Side-chain changes in a nanobody against a Tepidimonas nucleotidyltransferase domain protein

A tryptophan on one of the target's helices lay at the centre of the binding site, between a short loop and a helical surface bearing both hydrophobic and polar side chains. The target was a polymerase beta nucleotidyltransferase domain-containing protein from Tepidimonas, and the binder was a 116-residue nanobody. All structures and binding effects described here were computed rather than measured.

Target sequence: MTPPQAHPLDEALRTALRDALPEATLAWLHGSATRDALRPDSDLDVAVWLAQPLPAERWLQAAARLGERLGREVDLLDLARAPTVTQFIVLSSGRLLLAQDERDAWRLWARVLRDWQDLQPARRAALRRLATELQEAAA

Starting nanobody: QLQLVESGGGLVQAGGSLRLSCTASGSFGIIGWFRQGPGKEREFVAVIQVIQGLIYYVDSVKGRFTISRDNAKNTLYLQMNSLKSEDTAVYYCAANSVDDDSLFYWGKGTRVTVSS

The predicted pose of the binder on its target:
Amino acid sequence: MTPPQAHPLDEALRTALRDALPEATLAWLHGSATRDALRPDSDLDVAVWLAQPLPAERWLQAAARLGERLGREVDLLDLARAPTVTQFIVLSSGRLLLAQDERDAWRLWARVLRDWQDLQPARRAALRRLATELQEAAA
Amino acid sequence: QLQLVESGGGLVQAGGSLRLSCTASGSFGIIGWFRQGPGKEREFVAVIQVIQGLIYYVDSVKGRFTISRDNAKNTLYLQMNSLKSEDTAVYYCAANSVDDDSLFYWGKGTRVTVSS
């Protein structure tokens, strides 16, 4: 499969990530930036895969450094510690920016797809009940 | 609601080849194949992530199976070569809807039996 055309931000993001957060083995751009509705000063939603969580100090430093290099605020997400639903959404609709080892990307996809499929029946039912309850409460 | 219809399963001798098809009724962010062998849990086989065209395979099929799609027909294919008895399974097409909630939808499955 031929990769899609590069998004204008992708190379800047890769370069900034390699500098500011070398611990990240995988990274994605997600949220509104992937849907081409982004204003020039809007925040960037970046998800990263880390083998181990970073201390809060290091995390904040990395986010600030990315923001400085890109001229925009960066909202970092530690994807390895995110809920399965968030992992699936980032993988299925986000844009992969960086993969230090392609084998890690394959292992992640396999694990996340398995975990998410196991949750689908109960999650579907729970989400429908919650949506109904929130609509009725708001009325 | 995303509907997925598989076809192409059957009985094949070890070392043979088979091609599965899956036609989707709508748009998706990922689409791929899962399989469930006798007495086993359903496992991931191969997937295409649409926005970048990225393709991932489980290690046990890499080099033997090829996933591809025909966008005009909204159809996904799985070319299975060098089949082994351990590939015997019901093969399911699965995709997430790009609509609300990114719910994951499954086809009914198509049976592949690899005989020695």

Numbering runs sequentially along each chain and follows no antibody scheme. At the start, the central tryptophan, target W109, was contacted by binder I30, V47, Q49 and Y56. Each variant was made from, and compared with, the best design up to that point, called the working design.

(1) F104L changed a residue near the end of the binder's third variable loop, CDR3. The phenylalanine lay against target F88, L113, W116 and Q120, with backbone hydrogen bonds to Q120 and R124. The variant was predicted to bind better and became the working design. Leucine kept the F88 contact and the R124 bond, while binder S102 gained a backbone hydrogen bond to target W116. The smaller hydrophobic side chain may have let the loop settle more favorably.

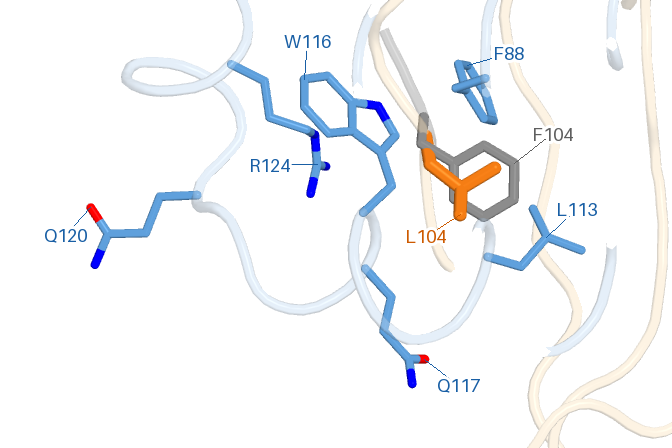
F104L beside target F88, W116, Q120 and R124, with the old side chain in gray, the new one in orange and target residues in blue. Throughout, dashed lines are the polar contacts of just the one model drawn; only those that persist from model to model count as bonds in the text.

(2) Q52P+D100M combined changes in CDR2 and CDR3. Q52 rested against target R95 and L96 and hydrogen-bonded to the L96 backbone, whereas D100 had no consistent target contact. A large predicted loss followed, and the pair was dropped. The variant could not be placed reliably on the target. Proline removes the glutamine amide and restricts the backbone, which could explain the loss, although D100M may have contributed.

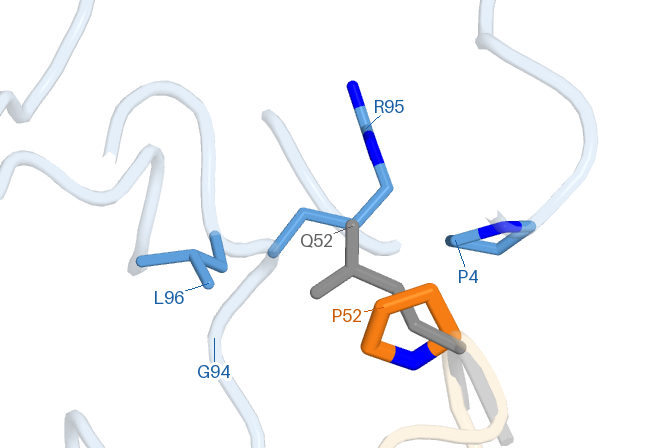
Q52P, laid onto the earlier design's pose, near target G94, R95 and L96.

(3) I51N replaced a CDR2 isoleucine that only grazed target T34, S93 and G94. The variant was predicted to bind worse, so isoleucine stayed. No dependable binding arrangement emerged, and such light original contacts did not readily explain the result.

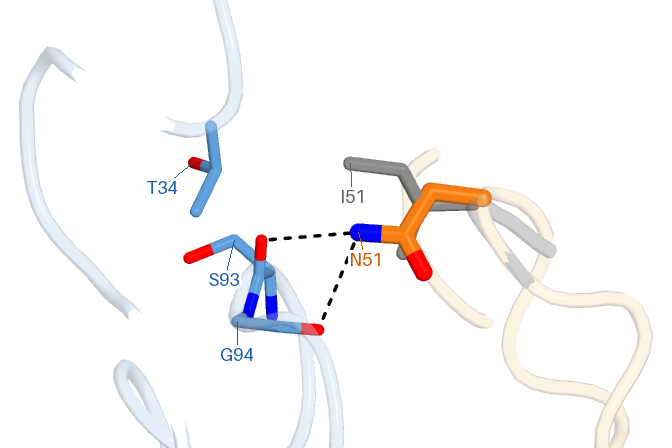
I51N with target T34, S93 and G94.

(4) G29Y added an aromatic side chain in CDR1, where glycine had made only marginal contact with target S92. The change was predicted to be beneficial and was carried forward. Tyrosine lay against target S92 and S93, at the end of a helix. These small serines probably left room for a ring to cover surface that glycine could not reach.

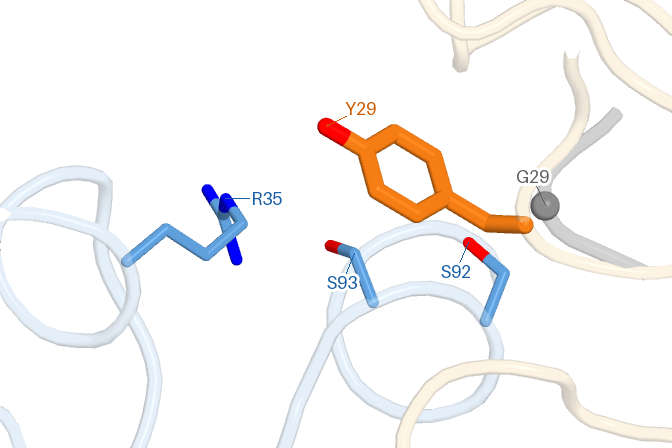
G29Y near target R35, S92 and S93.

(5) Y29D exchanged that tyrosine, in contact with target S92 and S93, for a short acidic residue. Predicted binding was far weaker, and Y29 was retained. The model gave no trustworthy placement. Aspartate presumably gave up the ring's packing while introducing a charge that would be costly to shield from water.

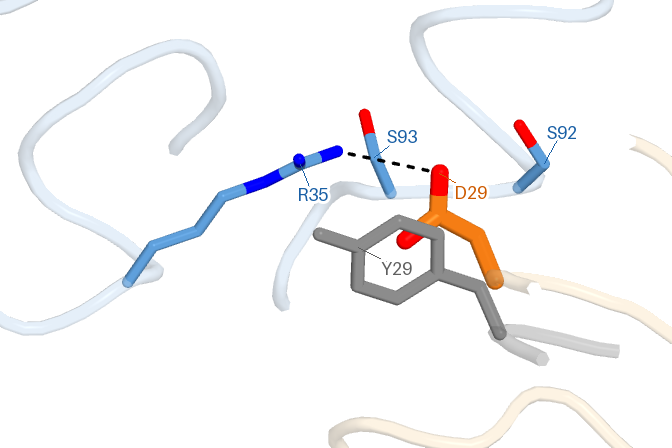
Y29D alongside target R35, S92 and S93.

(6) I30V shortened a CDR1 side chain that touched target F88, S92 and W109. The change was predicted to be neutral, and the working design kept I30. Valine reached the same target residues, suggesting that the extra methyl group of isoleucine added little in this largely aromatic patch.

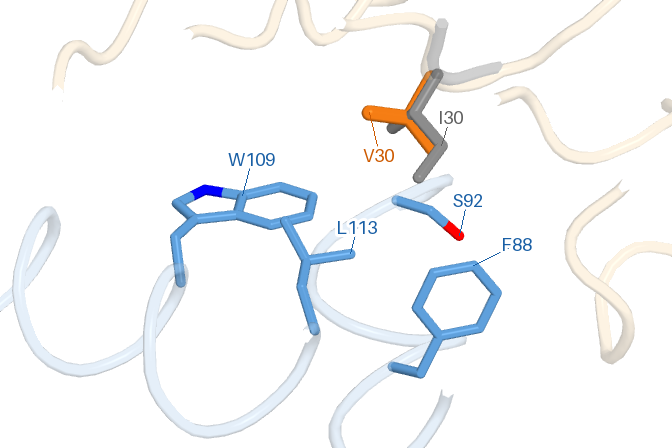
I30V among target F88, S92, W109 and L113.

(7) D101N removed the charge from a CDR3 aspartate lying against target I89. It was predicted to be tolerated, with binding about the same, and was not adopted. Asparagine, which is similar in size and shape, preserved the I89 contact, so the negative charge appeared dispensable.

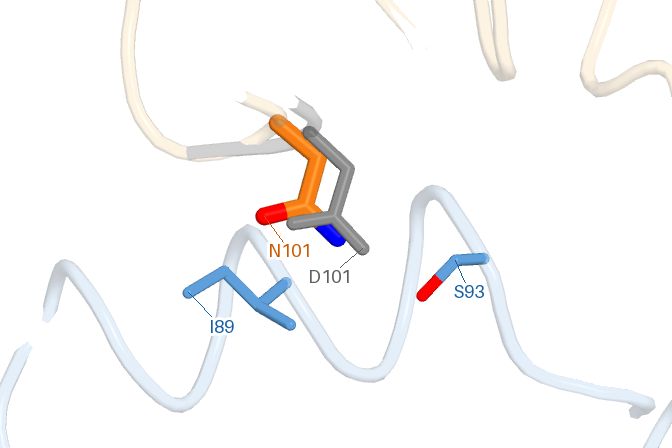
D101N next to target I89 and S93.

(8) I51Y put an aromatic ring in place of the CDR2 isoleucine, which in the working design now rested on target S93. The result was a predicted loss, and the change was set aside. Tyrosine contacted target T34, G94 and R95 and hydrogen-bonded to the T34 backbone. These new interactions apparently did not make up for the fit of isoleucine against S93.

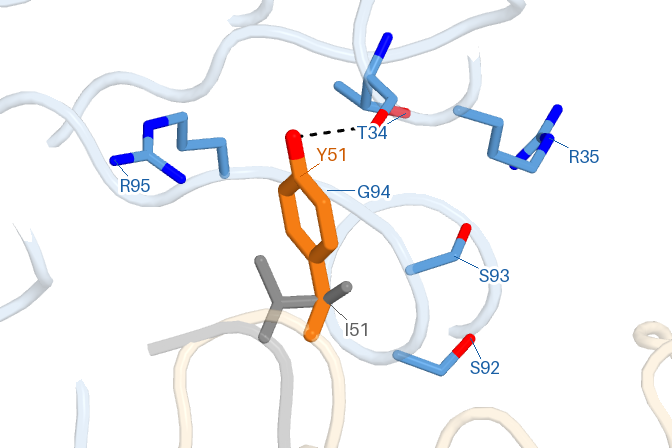
I51Y with target T34, S93, G94 and R95.

(9) V50G+L54I altered CDR2 at V50, which had no persistent target contact, and at L54, which lay against target L96. The variant was predicted to bind far worse and was discarded. Its position on the target was uncertain. Glycine may have loosened the loop, or the differently branched isoleucine may have fitted L96 poorly, but the effects could not be separated.

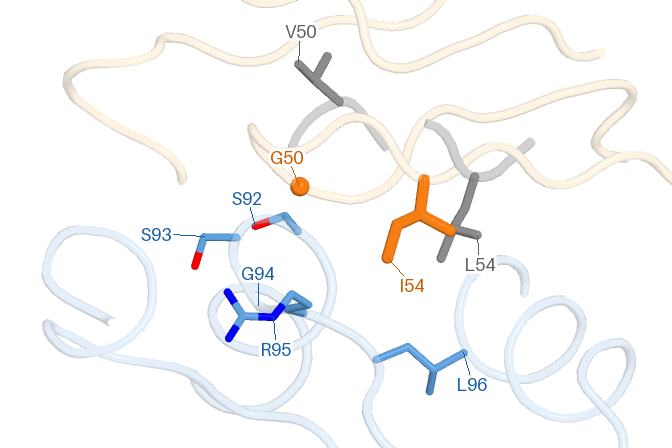
V50G+L54I beside the target segment from S92 to L96.

(10) I51Q substituted a flexible amide side chain for the isoleucine touching target S93. This variant was predicted to bind more weakly, leaving the working design unchanged. Glutamine formed a hydrogen bond to the backbone of target T34 but lost the S93 packing. Together with the asparagine and tyrosine variants, this suggested that a compact, nonpolar side chain suited position 51, whether through packing or through its effect on loop shape.

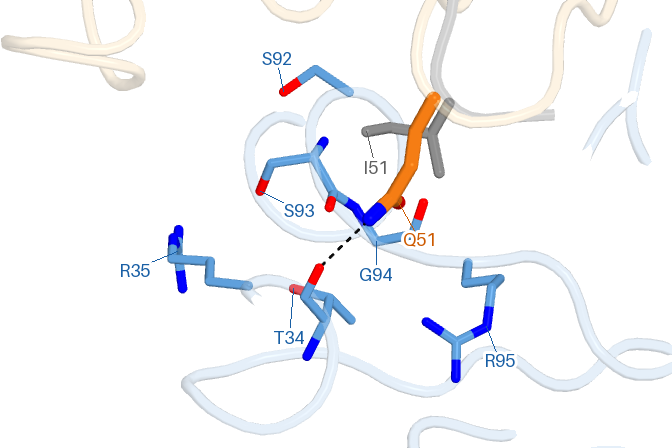
I51Q near target T34, R35 and S93.

(11) D101W introduced a tryptophan where the CDR3 aspartate met target I89. The change was predicted to be severely damaging and was not kept. Tryptophan touched target I89 and S93, and binder Y56 gained a hydrogen bond to target W109, but binder N96 lost its hydrogen bond to target S92. Since asparagine had been tolerated, the bulk of the ring was a likelier cause than the missing charge.

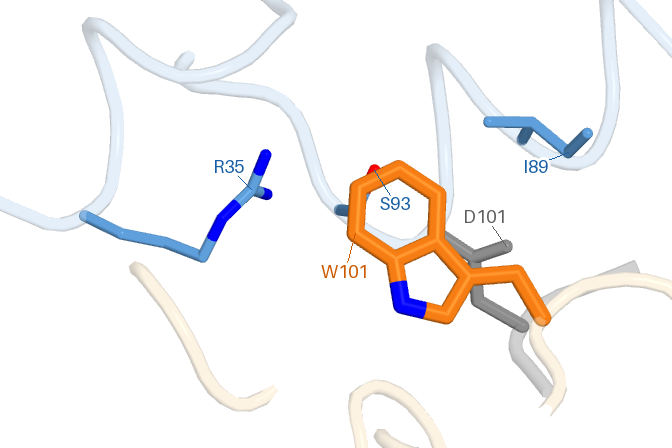
D101W with target R35, I89 and S93.

(12) I30L+D101P changed both the CDR1 isoleucine touching target F88, S92 and W109 and the CDR3 aspartate touching target I89. The pair gave a predicted gain and entered the working design. L30 kept only the W109 contact and P101 just brushed target F88 and I89, while binder Y57 gained a backbone hydrogen bond to target W106. The sparser direct contacts did not account for the gain. Proline may have steadied CDR3, or the binder may have shifted a little, but neither change was tested alone.

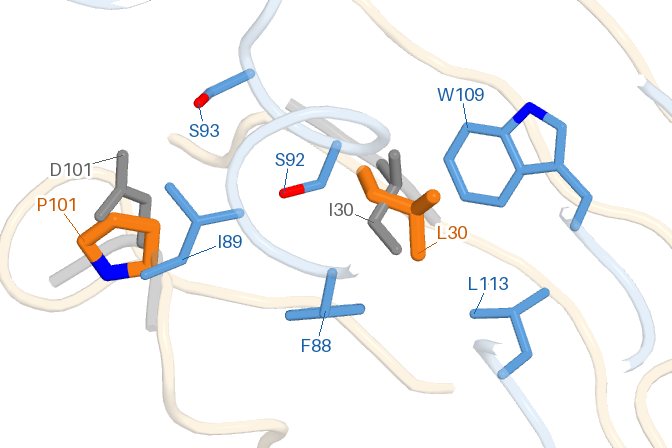
I30L+D101P among target F88, I89, S92 and W109.

(13) I51Y+L104R replaced the CDR2 isoleucine, now against target S93 and R95, and the CDR3 leucine. By this stage L104 touched target F88 and Q120 and made backbone hydrogen bonds to Q120 and R124. The combination was predicted to be strongly deleterious and was rejected. No reliable model of the complex was obtained. I51Y alone had already produced a predicted loss, and arginine may have deepened it by placing a positive charge near target F88 and R124.

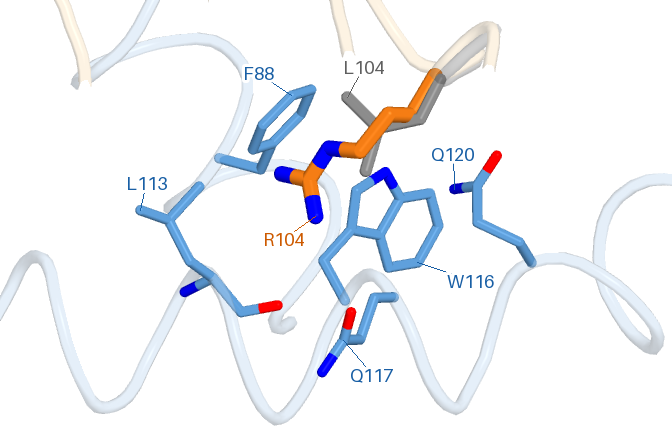
L104R, laid onto the earlier design's pose, near target F88, W116 and Q120.

(14) V47L+N96F enlarged a residue on the strand leading into CDR2 and another at the start of CDR3. V47 contacted target L113, while N96 lay against target F88 and hydrogen-bonded to S92. The variant was predicted to bind much more weakly, and neither change was retained. Its binding geometry remained unresolved. Phenylalanine could not supply the asparagine's side-chain hydrogen bonding, and either larger residue might have crowded the interface.

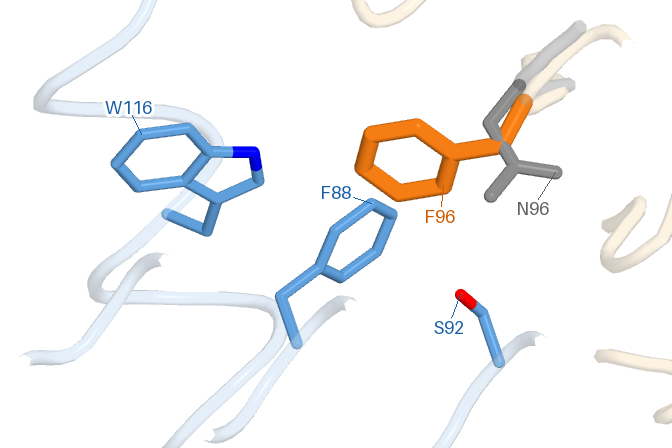
N96F, laid onto the earlier design's pose, with target F88, S92 and W116.

(15) L104Q placed a polar side chain at the CDR3 position where leucine met target F88 and Q120 and made backbone bonds to Q120 and R124. The predicted loss was large, so leucine remained. Glutamine touched target W116 and Q120 but lost F88 and the backbone bonds. Binder R42 and L103 also lost their packing against target Q117 and L127, respectively, and binder S102 lost its hydrogen bond to target R123. A hydrophobic contact with F88 therefore seemed to hold this whole side of the interface in place.

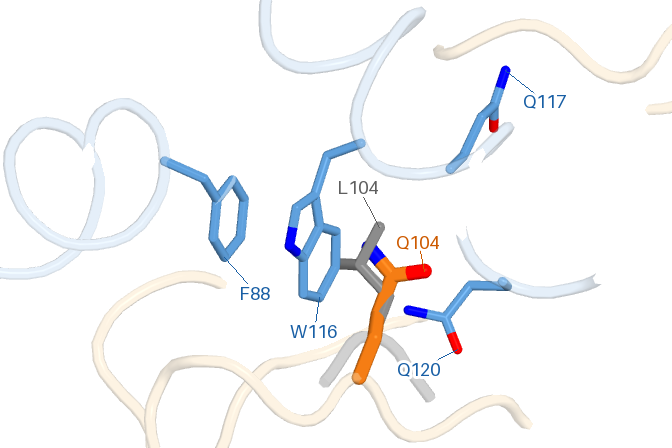
L104Q beside target F88, W116, Q117 and Q120.

The best design overall was variant 12, which carried G29Y+I30L+D101P+F104L relative to the start. It was predicted to bind far better than the starting nanobody, although its interface was modelled with only moderate confidence.

Final nanobody: QLQLVESGGGLVQAGGSLRLSCTASGSFYLIGWFRQGPGKEREFVAVIQVIQGLIYYVDSVKGRFTISRDNAKNTLYLQMNSLKSEDTAVYYCAANSVDDPSLLYWGKGTRVTVSS

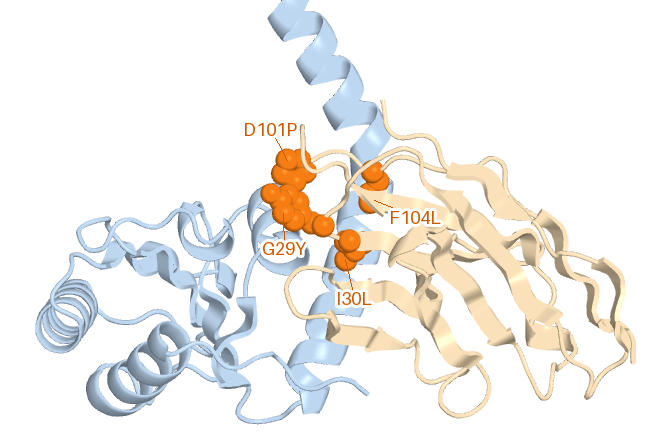
The whole final complex, with the target in pale blue, the binder in pale orange and the side chains that differ from the start as orange spheres.

Against this target, the predictions favored modestly sized hydrophobic side chains on the helical face, bordered by hydrogen bonds. Binder position 104 did best with leucine against target F88, position 29 with tyrosine over target S92 and S93, and position 51 with isoleucine beside target S93. Position 30 accepted aliphatic residues against target W109, and position 101 accepted small ones, with leucine and proline favored as a pair. In the final model, binder F34, F44 and V47 covered target L113, binder Y56 met target W106 and W109, and binder Q49, Q52 and N96 supplied hydrogen bonds along target L91 to L96, though none of these binder residues was tested alone.

The predictions argued against glutamine at binder position 104, aspartate at 29, tryptophan at 101, and amides or tyrosine at 51, even where a new hydrogen bond formed. On the weaker evidence of paired changes, they also disfavored introducing proline or glycine into CDR2, arginine at 104, and added bulk at 47 and 96.